# Minibinder design against a Spirochaetota DUF2241 domain-containing protein

Target sequence: MDPASGETDLTILLANLEPVLSARRYVFHLGGEDLWGPQPPVPWATICEEEGTTYILDTDQADSIGLAYRDQWARITLHIHSSLHAVGLTAAVSGVLATNGISANMVAGYFHDHLFIPFAHAARALGLLKQLGECTNTGREDSNHG

Starting binder, 74 residues: SNELFKELDSYDGDDGAVAIIQFAVERAEDPPYRDYPEEIYDILDELAEGKISLEEVKKRLKEIFKKVEEEEAQ

Structure prediction before any mutation:
């Protein structure tokens, strides 16, 4: 029906990735029990699994309900407006992080993909994702016979 | 220079570490600072691990930025 007229979707997505680090830090919490007190937080995400419910909370939320946590996660949002049907973006992003020994947990929003990275690796992850976009831009310029 | 250092000095509190990381990574990927990215990333790793204070990170980043600016002026 409508082919990618003169461009690849993945090439455009990677060239315009625009990774941005959230001001918040996050924790993943397994809530088999109700976590709510008199003023329950609204989690960043709620993921229902057979073993229990995963809540992604920022550290202010976790502190407000007295949760103990060990691990803290950075959230990097890819500001490119990606489709839920996009192909190859997850593989490219996860691949560069994995090649560099960085764990990443990807959550697809309706508008954007979000990466949860161990906070200790946040700077290097952000830098790698910025480099990924720059390499694609340079290759894109070269592939346009420049 | 003065505007760069003023922006860096404005970051504080619990969210200051994240702000400094984004600030410094953006500079580490651009000229002239991209010739010294490992020193910047090492400082940011220590910050993220809680091993150094925000004030110490600011001091060390400013030292790197000044060093780079002096080398560019030569």
């Amino acid at each position: 029906m409508d082919p990618a007229s003169g461009e690849t979707d993945l090439t455009i997505l990677l060239a315009n990735l625009e990774p941005v680090l959230s001001a918040r830090r996050y924790v993943f919490h397994l809530g088999g029990e109700d976590l709510w007190g008199p003023q329950p937080p609204v989690p960043w995400a709620t993921i229902c699994e057979e073993e229990g419910t995963t809540y992604i909370l920022d550290t202010d939320q976790a502190d407000s309900i007295g949760l103990a946590y060990r691990d803290q996660w950075a959230r990097i949002t890819l500001h490119i407006h990606s489709s839920l049907h996009a192909v190859g973006l997850t593989a490219a992003v996860s691949g560069v992080l994995a090649t560099n020994g960085i764990s990443a947990n990807m959550v697809a929003g309706y508008f954007h993909d979000h990466l949860f990275i161990p906070f200790a690796h946040a700077a290097r992850a952000l830098g790698l994702l910025k480099q990924l976009g720059e390499c694609t831009n340079t290759g894109r310029e070269d592939s346009n016979h420049g | 220079s003065n505007e760069l250092f003023k922006e860096l000095d404005s970051y504080d509190g619990d969210d200051g570490a994240v702000a400094i990381i984004q600030f410094a990574v953006e500079r580490a990927e651009d000229p002239p600072y991209r010739d010294y990215p490992e020193e910047i990333y090492d400082i940011l790793d220590e910050l993220a691990e809680g091993k150094i204070s925000l004030e110490e990170v600011k001091k060390r980043l400013k030292e790197i930025f000044k060093k780079v600016e002096e080398e560019e002026a030569q």

The site on this DUF2241 protein combines a largely nonpolar patch (Leu21, Ala23, Phe119, Ala120, Ala123, Leu126) with the polar helical residues Arg124, Lys130, Gln131 and Glu134. The binder covers it with helices 2 and 3. All structures and binding outcomes here come from prediction, and nothing was measured. Each round is compared with the working design, the best so far.

Round 1. D45E and E49D, both in helix 3, rank lower and are dropped. Binder Glu45 keeps the salt bridge to target Arg124 but loses the close packing that Asp45 makes, so the longer acid may fit less well. Binder position 49 only grazes target Ala120 either way.

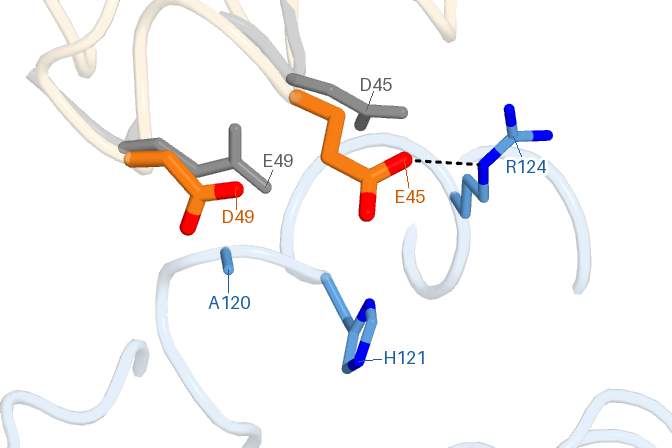
D45E and E49D near target Ala120, His121 and Arg124, with old side chains gray, new ones orange and target residues blue. Each close-up shows one of several predicted models, with close polar atoms joined by dashes; the description keeps to bonds found in a majority of the models.

Round 2. V18M and V25W in helix 2 are predicted to destabilize the complex greatly and are discarded. Binder Val18 rests on target Leu21, Ala23 and Phe119, and binder Val25 on target Ala123, Leu126 and Lys130. The variant cannot be placed reliably, perhaps because larger side chains crowd these spots.

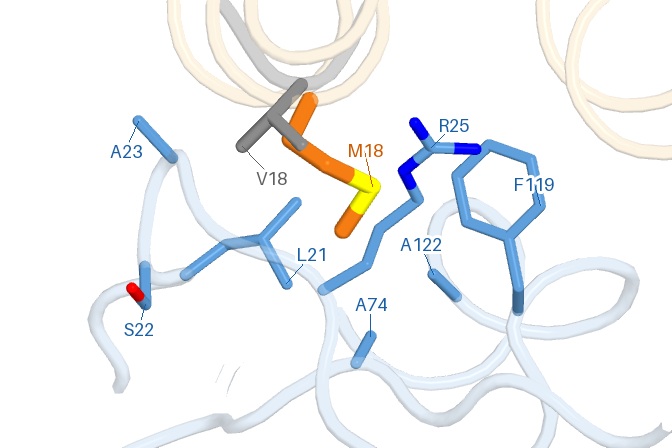
V18M beside target Leu21, Ala23 and Phe119.

Round 3. With D15K and A48F the modelled interaction gets much weaker, and neither stays. Binder Asp15 skims target Ala23 and Arg24, while binder Ala48 lies against target Phe119 and Ala120. No dependable binding mode emerges. The lysine might repel the arginine, or the new ring might lack room.

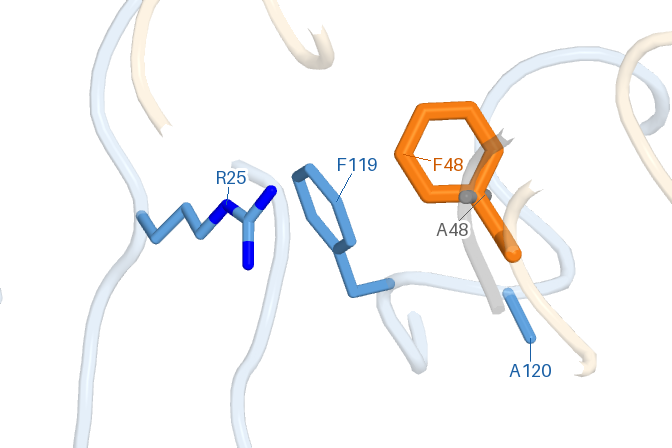
A48F beside target Arg25, Phe119 and Ala120.

Round 4. Q22L and E26K rank far lower and are set aside. Leucine cannot make binder Gln22's hydrogen bond to the target Leu21 backbone, and binder position 26 turns positive near target Lys130. Either could matter, but the variant's placement is too uncertain to tell.

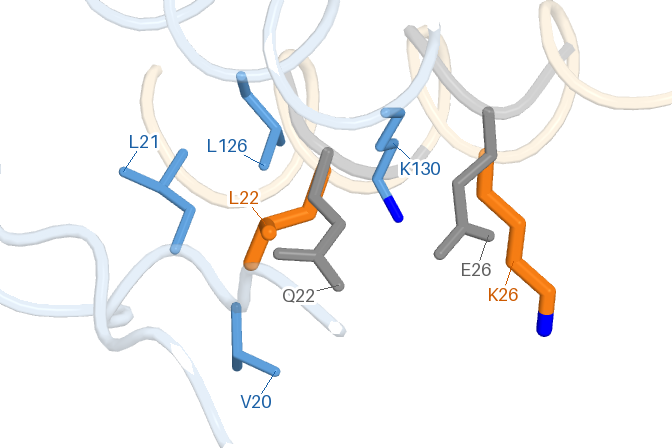
Q22L and E26K with target Val20, Leu21, Leu126 and Lys130.

Round 5. V18T and E29M are predicted to stabilize the complex, and both enter the working design. Binder Thr18 gives up valine's contact with target Leu21 but hydrogen-bonds to the target Ala23 backbone. Binder Met29 trades glutamate's hydrogen bond to target Gln131 for packing along target Lys130, Gln131 and Glu134, removing a negative charge beside Glu134. Either edit may supply the gain, which comes despite binder Asp14 now approaching the similarly charged target Asp60.

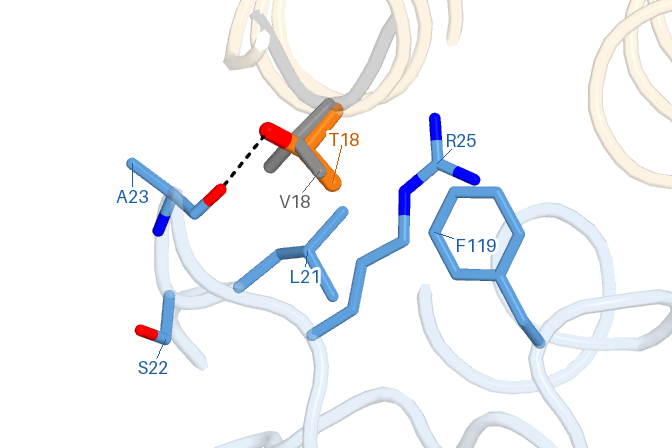
V18T among target Leu21, Ala23 and Phe119.

Round 6. Q22M and A48M are expected to reduce affinity sharply and are not kept. Binder Met22 touches target Val20 and Leu21 without the glutamine's hydrogen bond, and binder Met48 extends to target Ala122. Binder Glu26 gains a salt bridge to target Lys130, but binder Asp15 leaves target Ala23 and binder Ile21 leaves target Phe119. The methionines may be nudging the helices out of place.

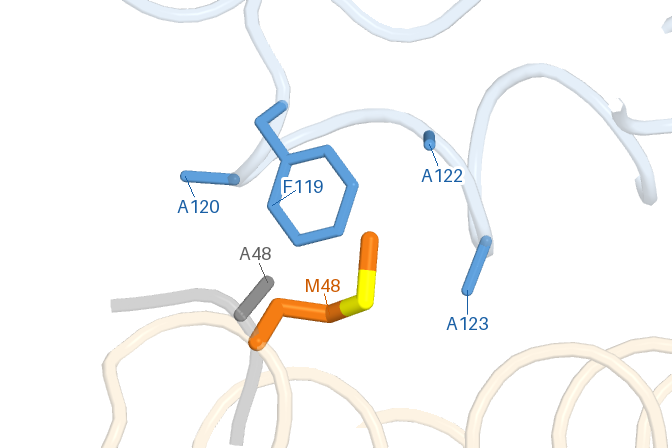
A48M against target Phe119, Ala120, Ala122 and Ala123.

Round 7. A17V, M29F and D45Y are predicted to be harmful, so the working design stands. Binder Val17 gains packing against target Phe119, while binder Phe29 touches target Gly127 in place of Glu134. Binder Tyr45 lies on target Ala120 and His121, and the salt bridges from binder positions 42 and 45 to target Arg124 disappear. That lost charge pairing is a plausible cost.

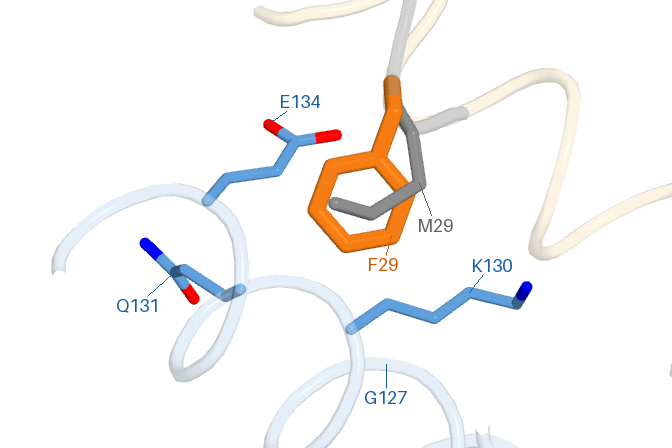
M29F with target Gly127, Lys130, Gln131 and Glu134.

Round 8. Q22L, E38I and L44K rank much lower and are rejected. They remove binder Gln22's hydrogen bond and binder Glu38's salt bridge to target Arg124, and put a charge where binder Leu44 covers target Ala123. Burying lysine is usually costly, though no trustworthy arrangement is found to show which edit matters.

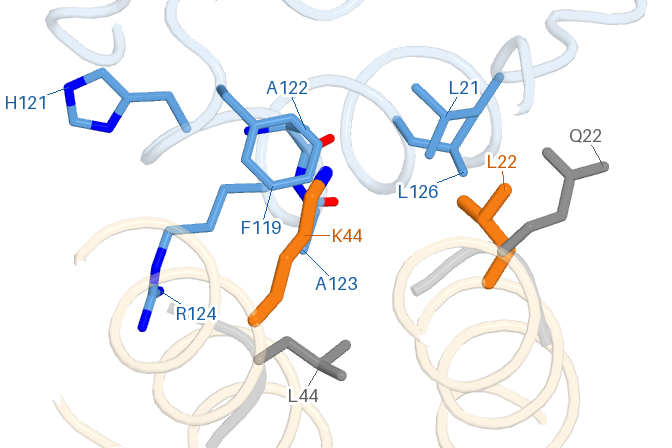
Q22L and L44K near target Leu21, Ala123 and Arg124, with the variant laid onto the earlier design's pose.

Round 9. A17G and T18Q weaken the modelled interaction and are dropped. Binder position 17 loses its faint contact with target Arg25 and Phe119. Binder Gln18 hydrogen-bonds to the backbone of target Leu21 instead of Ala23 and no longer touches target Phe119. Poorer coverage of that ring, or glycine loosening helix 2, may outweigh a new salt bridge from binder Glu26 to target Lys130.

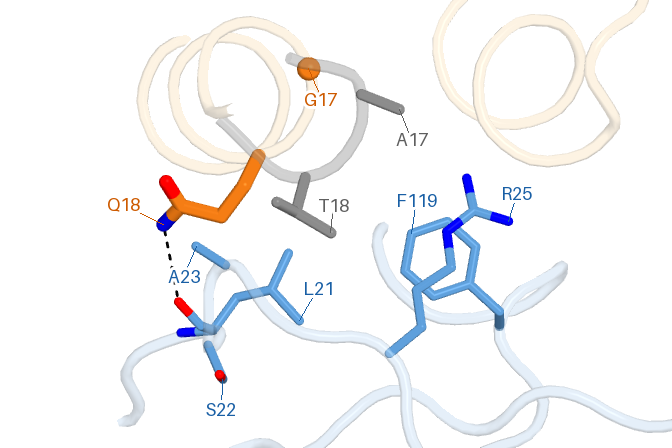
T18Q and A17G near target Leu21, Ala23, Arg25 and Phe119.

Round 10. M29W and A48S are predicted to be very harmful, and neither is retained. Binder Trp29 keeps contact with target Lys130 and Gln131 but loses Glu134. Binder Ser48 preserves alanine's contacts and adds a hydrogen bond to the target Phe119 backbone. These modest changes do not explain so large a drop.

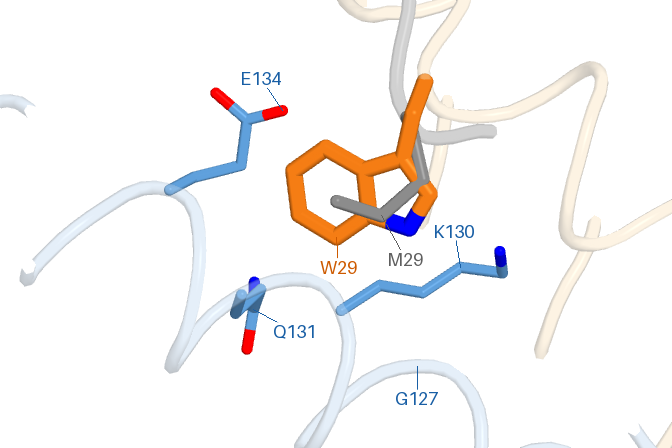
M29W with target Gly127, Lys130, Gln131 and Glu134.

Round 11. D15Y and T18A are expected to enhance affinity and join the working design. Where binder Asp15 rests only on target Ala23, tyrosine also lies along target Arg24 and hydrogen-bonds to target Arg24 and Asp60. Binder Ala18 loses threonine's hydrogen bond but touches target Leu21, Ala23 and Phe119, and binder Ala17 settles against target Phe119. The tyrosine's reach and a closer fit may both contribute.

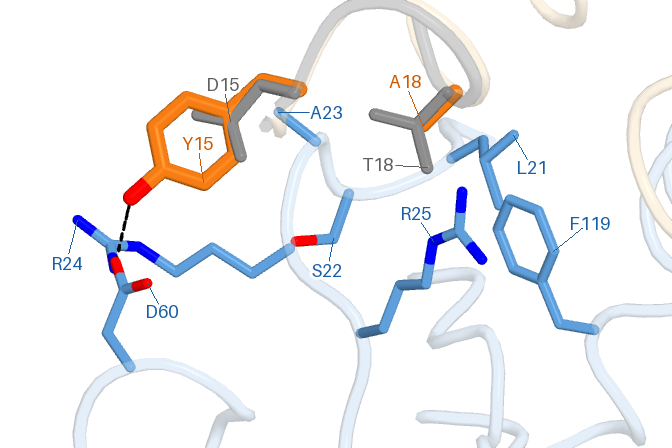
T18A and D15Y with target Leu21, Ala23, Arg24, Asp60 and Phe119.

Round 12. F5I, Q22S and P32A rank higher and are carried forward. Binder position 5 in helix 1 and position 32 in a loop make no lasting target contact before or after. Binder Ser22 only brushes target Leu21 and Leu126, so the glutamine's hydrogen bond appears dispensable. The contacts do not account for the gain, which could lie in the binder's own fold.

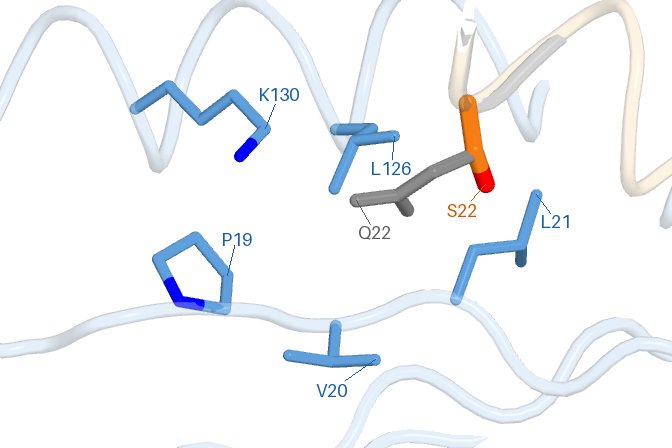
Q22S near target Val20, Leu21, Leu126 and Lys130.

Round 13. E3A and E26D are predicted to destabilize the complex and are left out. Binder position 3 stays away from the target, and binder Asp26 keeps the salt bridge that Glu26 now makes with target Lys130. However, binder Ala17 and Ala18 lose target Phe119, and binder Ile21 loses target Ala122. The shorter acid may shift helix 2.

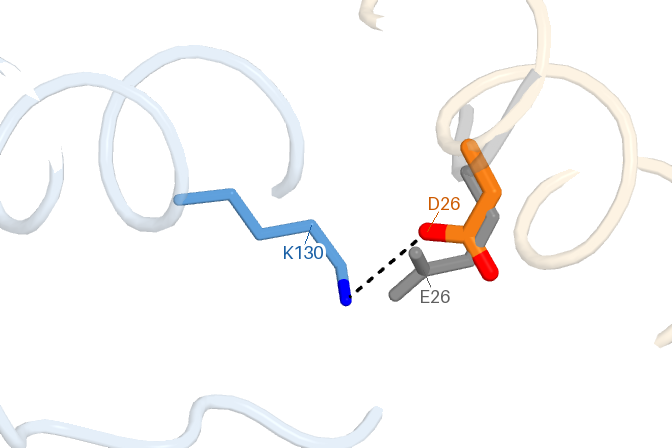
E26D beside target Lys130.

Round 14. Under E26K, A48M and E49R the modelled interaction becomes far weaker, and all are discarded. Binder position 26 switches from pairing with target Lys130 to sharing its charge. Binder position 48 grows against target Phe119 and Ala120, and neighboring position 49 turns positive. Repulsion and crowding are both plausible, but the variant has no reliable placement.

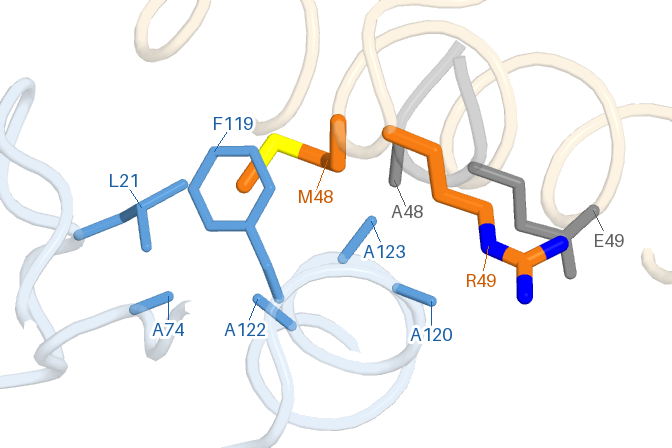
A48M and E49R near target Phe119, Ala120 and Ala123.

Round 15. Y15F, Y41F and L44P rank far lower and are not adopted. Binder position 15 loses the hydroxyl suited to bonding with target Arg24 and Asp60, as does binder position 41 the one on its ring over target Ala123, Arg124 and Gly127. Proline replaces binder Leu44 and probably distorts helix 3. The resulting complex is too uncertain to separate these effects.

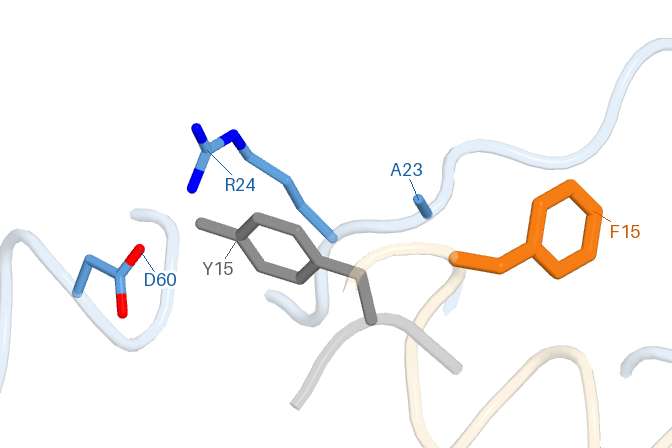
Y15F with target Ala23, Arg24 and Asp60.

Round 16. Y41S and A48V are expected to reduce affinity greatly, leaving the working design unchanged. Serine is probably too small to replace binder Tyr41 across target Ala123, Arg124 and Gly127, while valine adds bulk beside target Phe119 and Ala120. The prediction settles on no convincing complex.

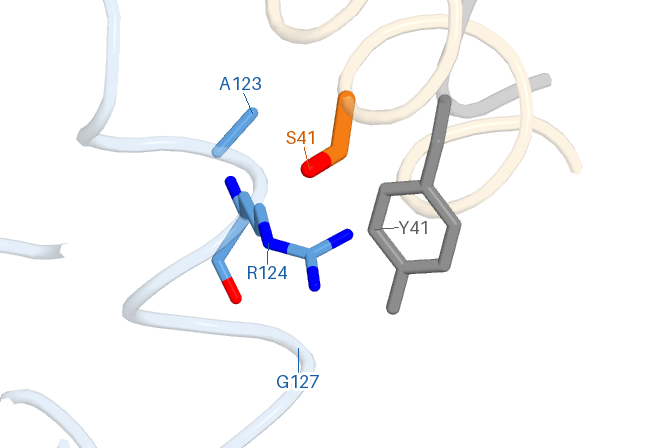
Y41S with target Ala123, Arg124 and Gly127.

Round 17. A18S, V25P and L44A are predicted to be strongly harmful and are dropped. Binder position 18 becomes polar against target Leu21, Ala23 and Phe119, while binder positions 25 and 44 lose side chains that cover target Ala123. Proline may also break helix 2. Where this variant would sit is unclear.

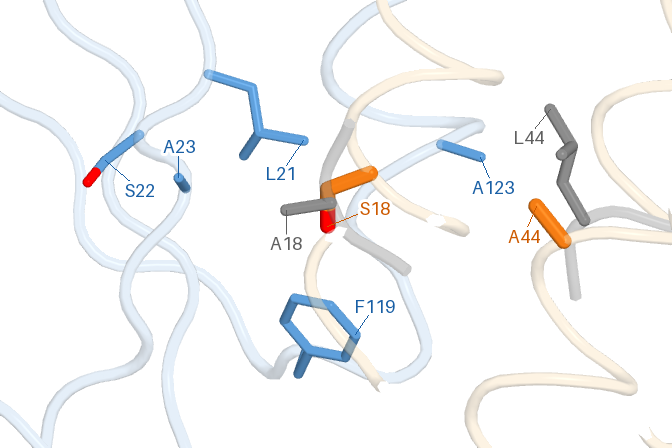
A18S and L44A near target Leu21, Ala23, Phe119 and Ala123, with the variant laid onto the earlier design's pose.

The best design is that of round 12, carrying F5I, D15Y, V18A, Q22S, E29M and P32A. It ranks far above the start, and its interface is predicted with confidence.

Final sequence: SNELIKELDSYDGDYGAAAIISFAVERAMDPAYRDYPEEIYDILDELAEGKISLEEVKKRLKEIFKKVEEEEAQ

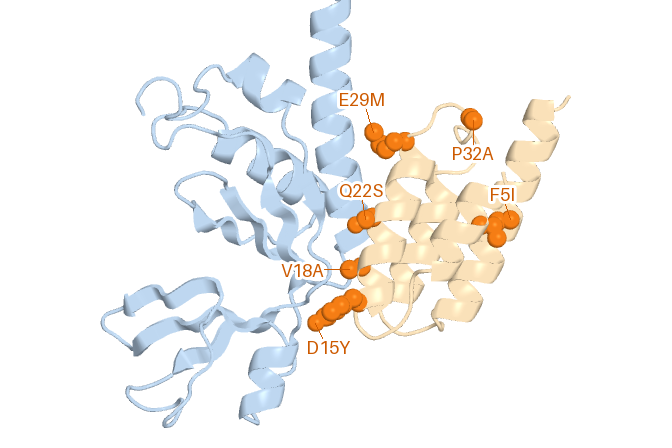
The whole final complex, with the target pale blue, the binder pale orange and side chains that differ from the start as orange spheres.

Because edits always come in groups, preferences at single positions are inferences. The predictions favor a close nonpolar fit over target Leu21, Ala23, Phe119, Ala120 and Ala123, made by alanines at binder positions 17, 18 and 48 and by binder Ile21, Val25, Leu44 and Tyr41. Around it, they favor binder Tyr15 reaching target Arg24 and Asp60, a small serine at binder position 22, and flexible binder Met29 beside target Glu134. They also favor acids facing the target's positive charges: binder Glu26 for target Lys130, and binder Glu38, Asp42 and Asp45 for target Arg124.

On the binder, the predictions argue against replacing Ala48, long side chains at 18, leucine or methionine at 22, aromatic rings at 29, lysine at 26, shrinking Tyr41, removing the acids around target Arg124, and proline in either interface helix.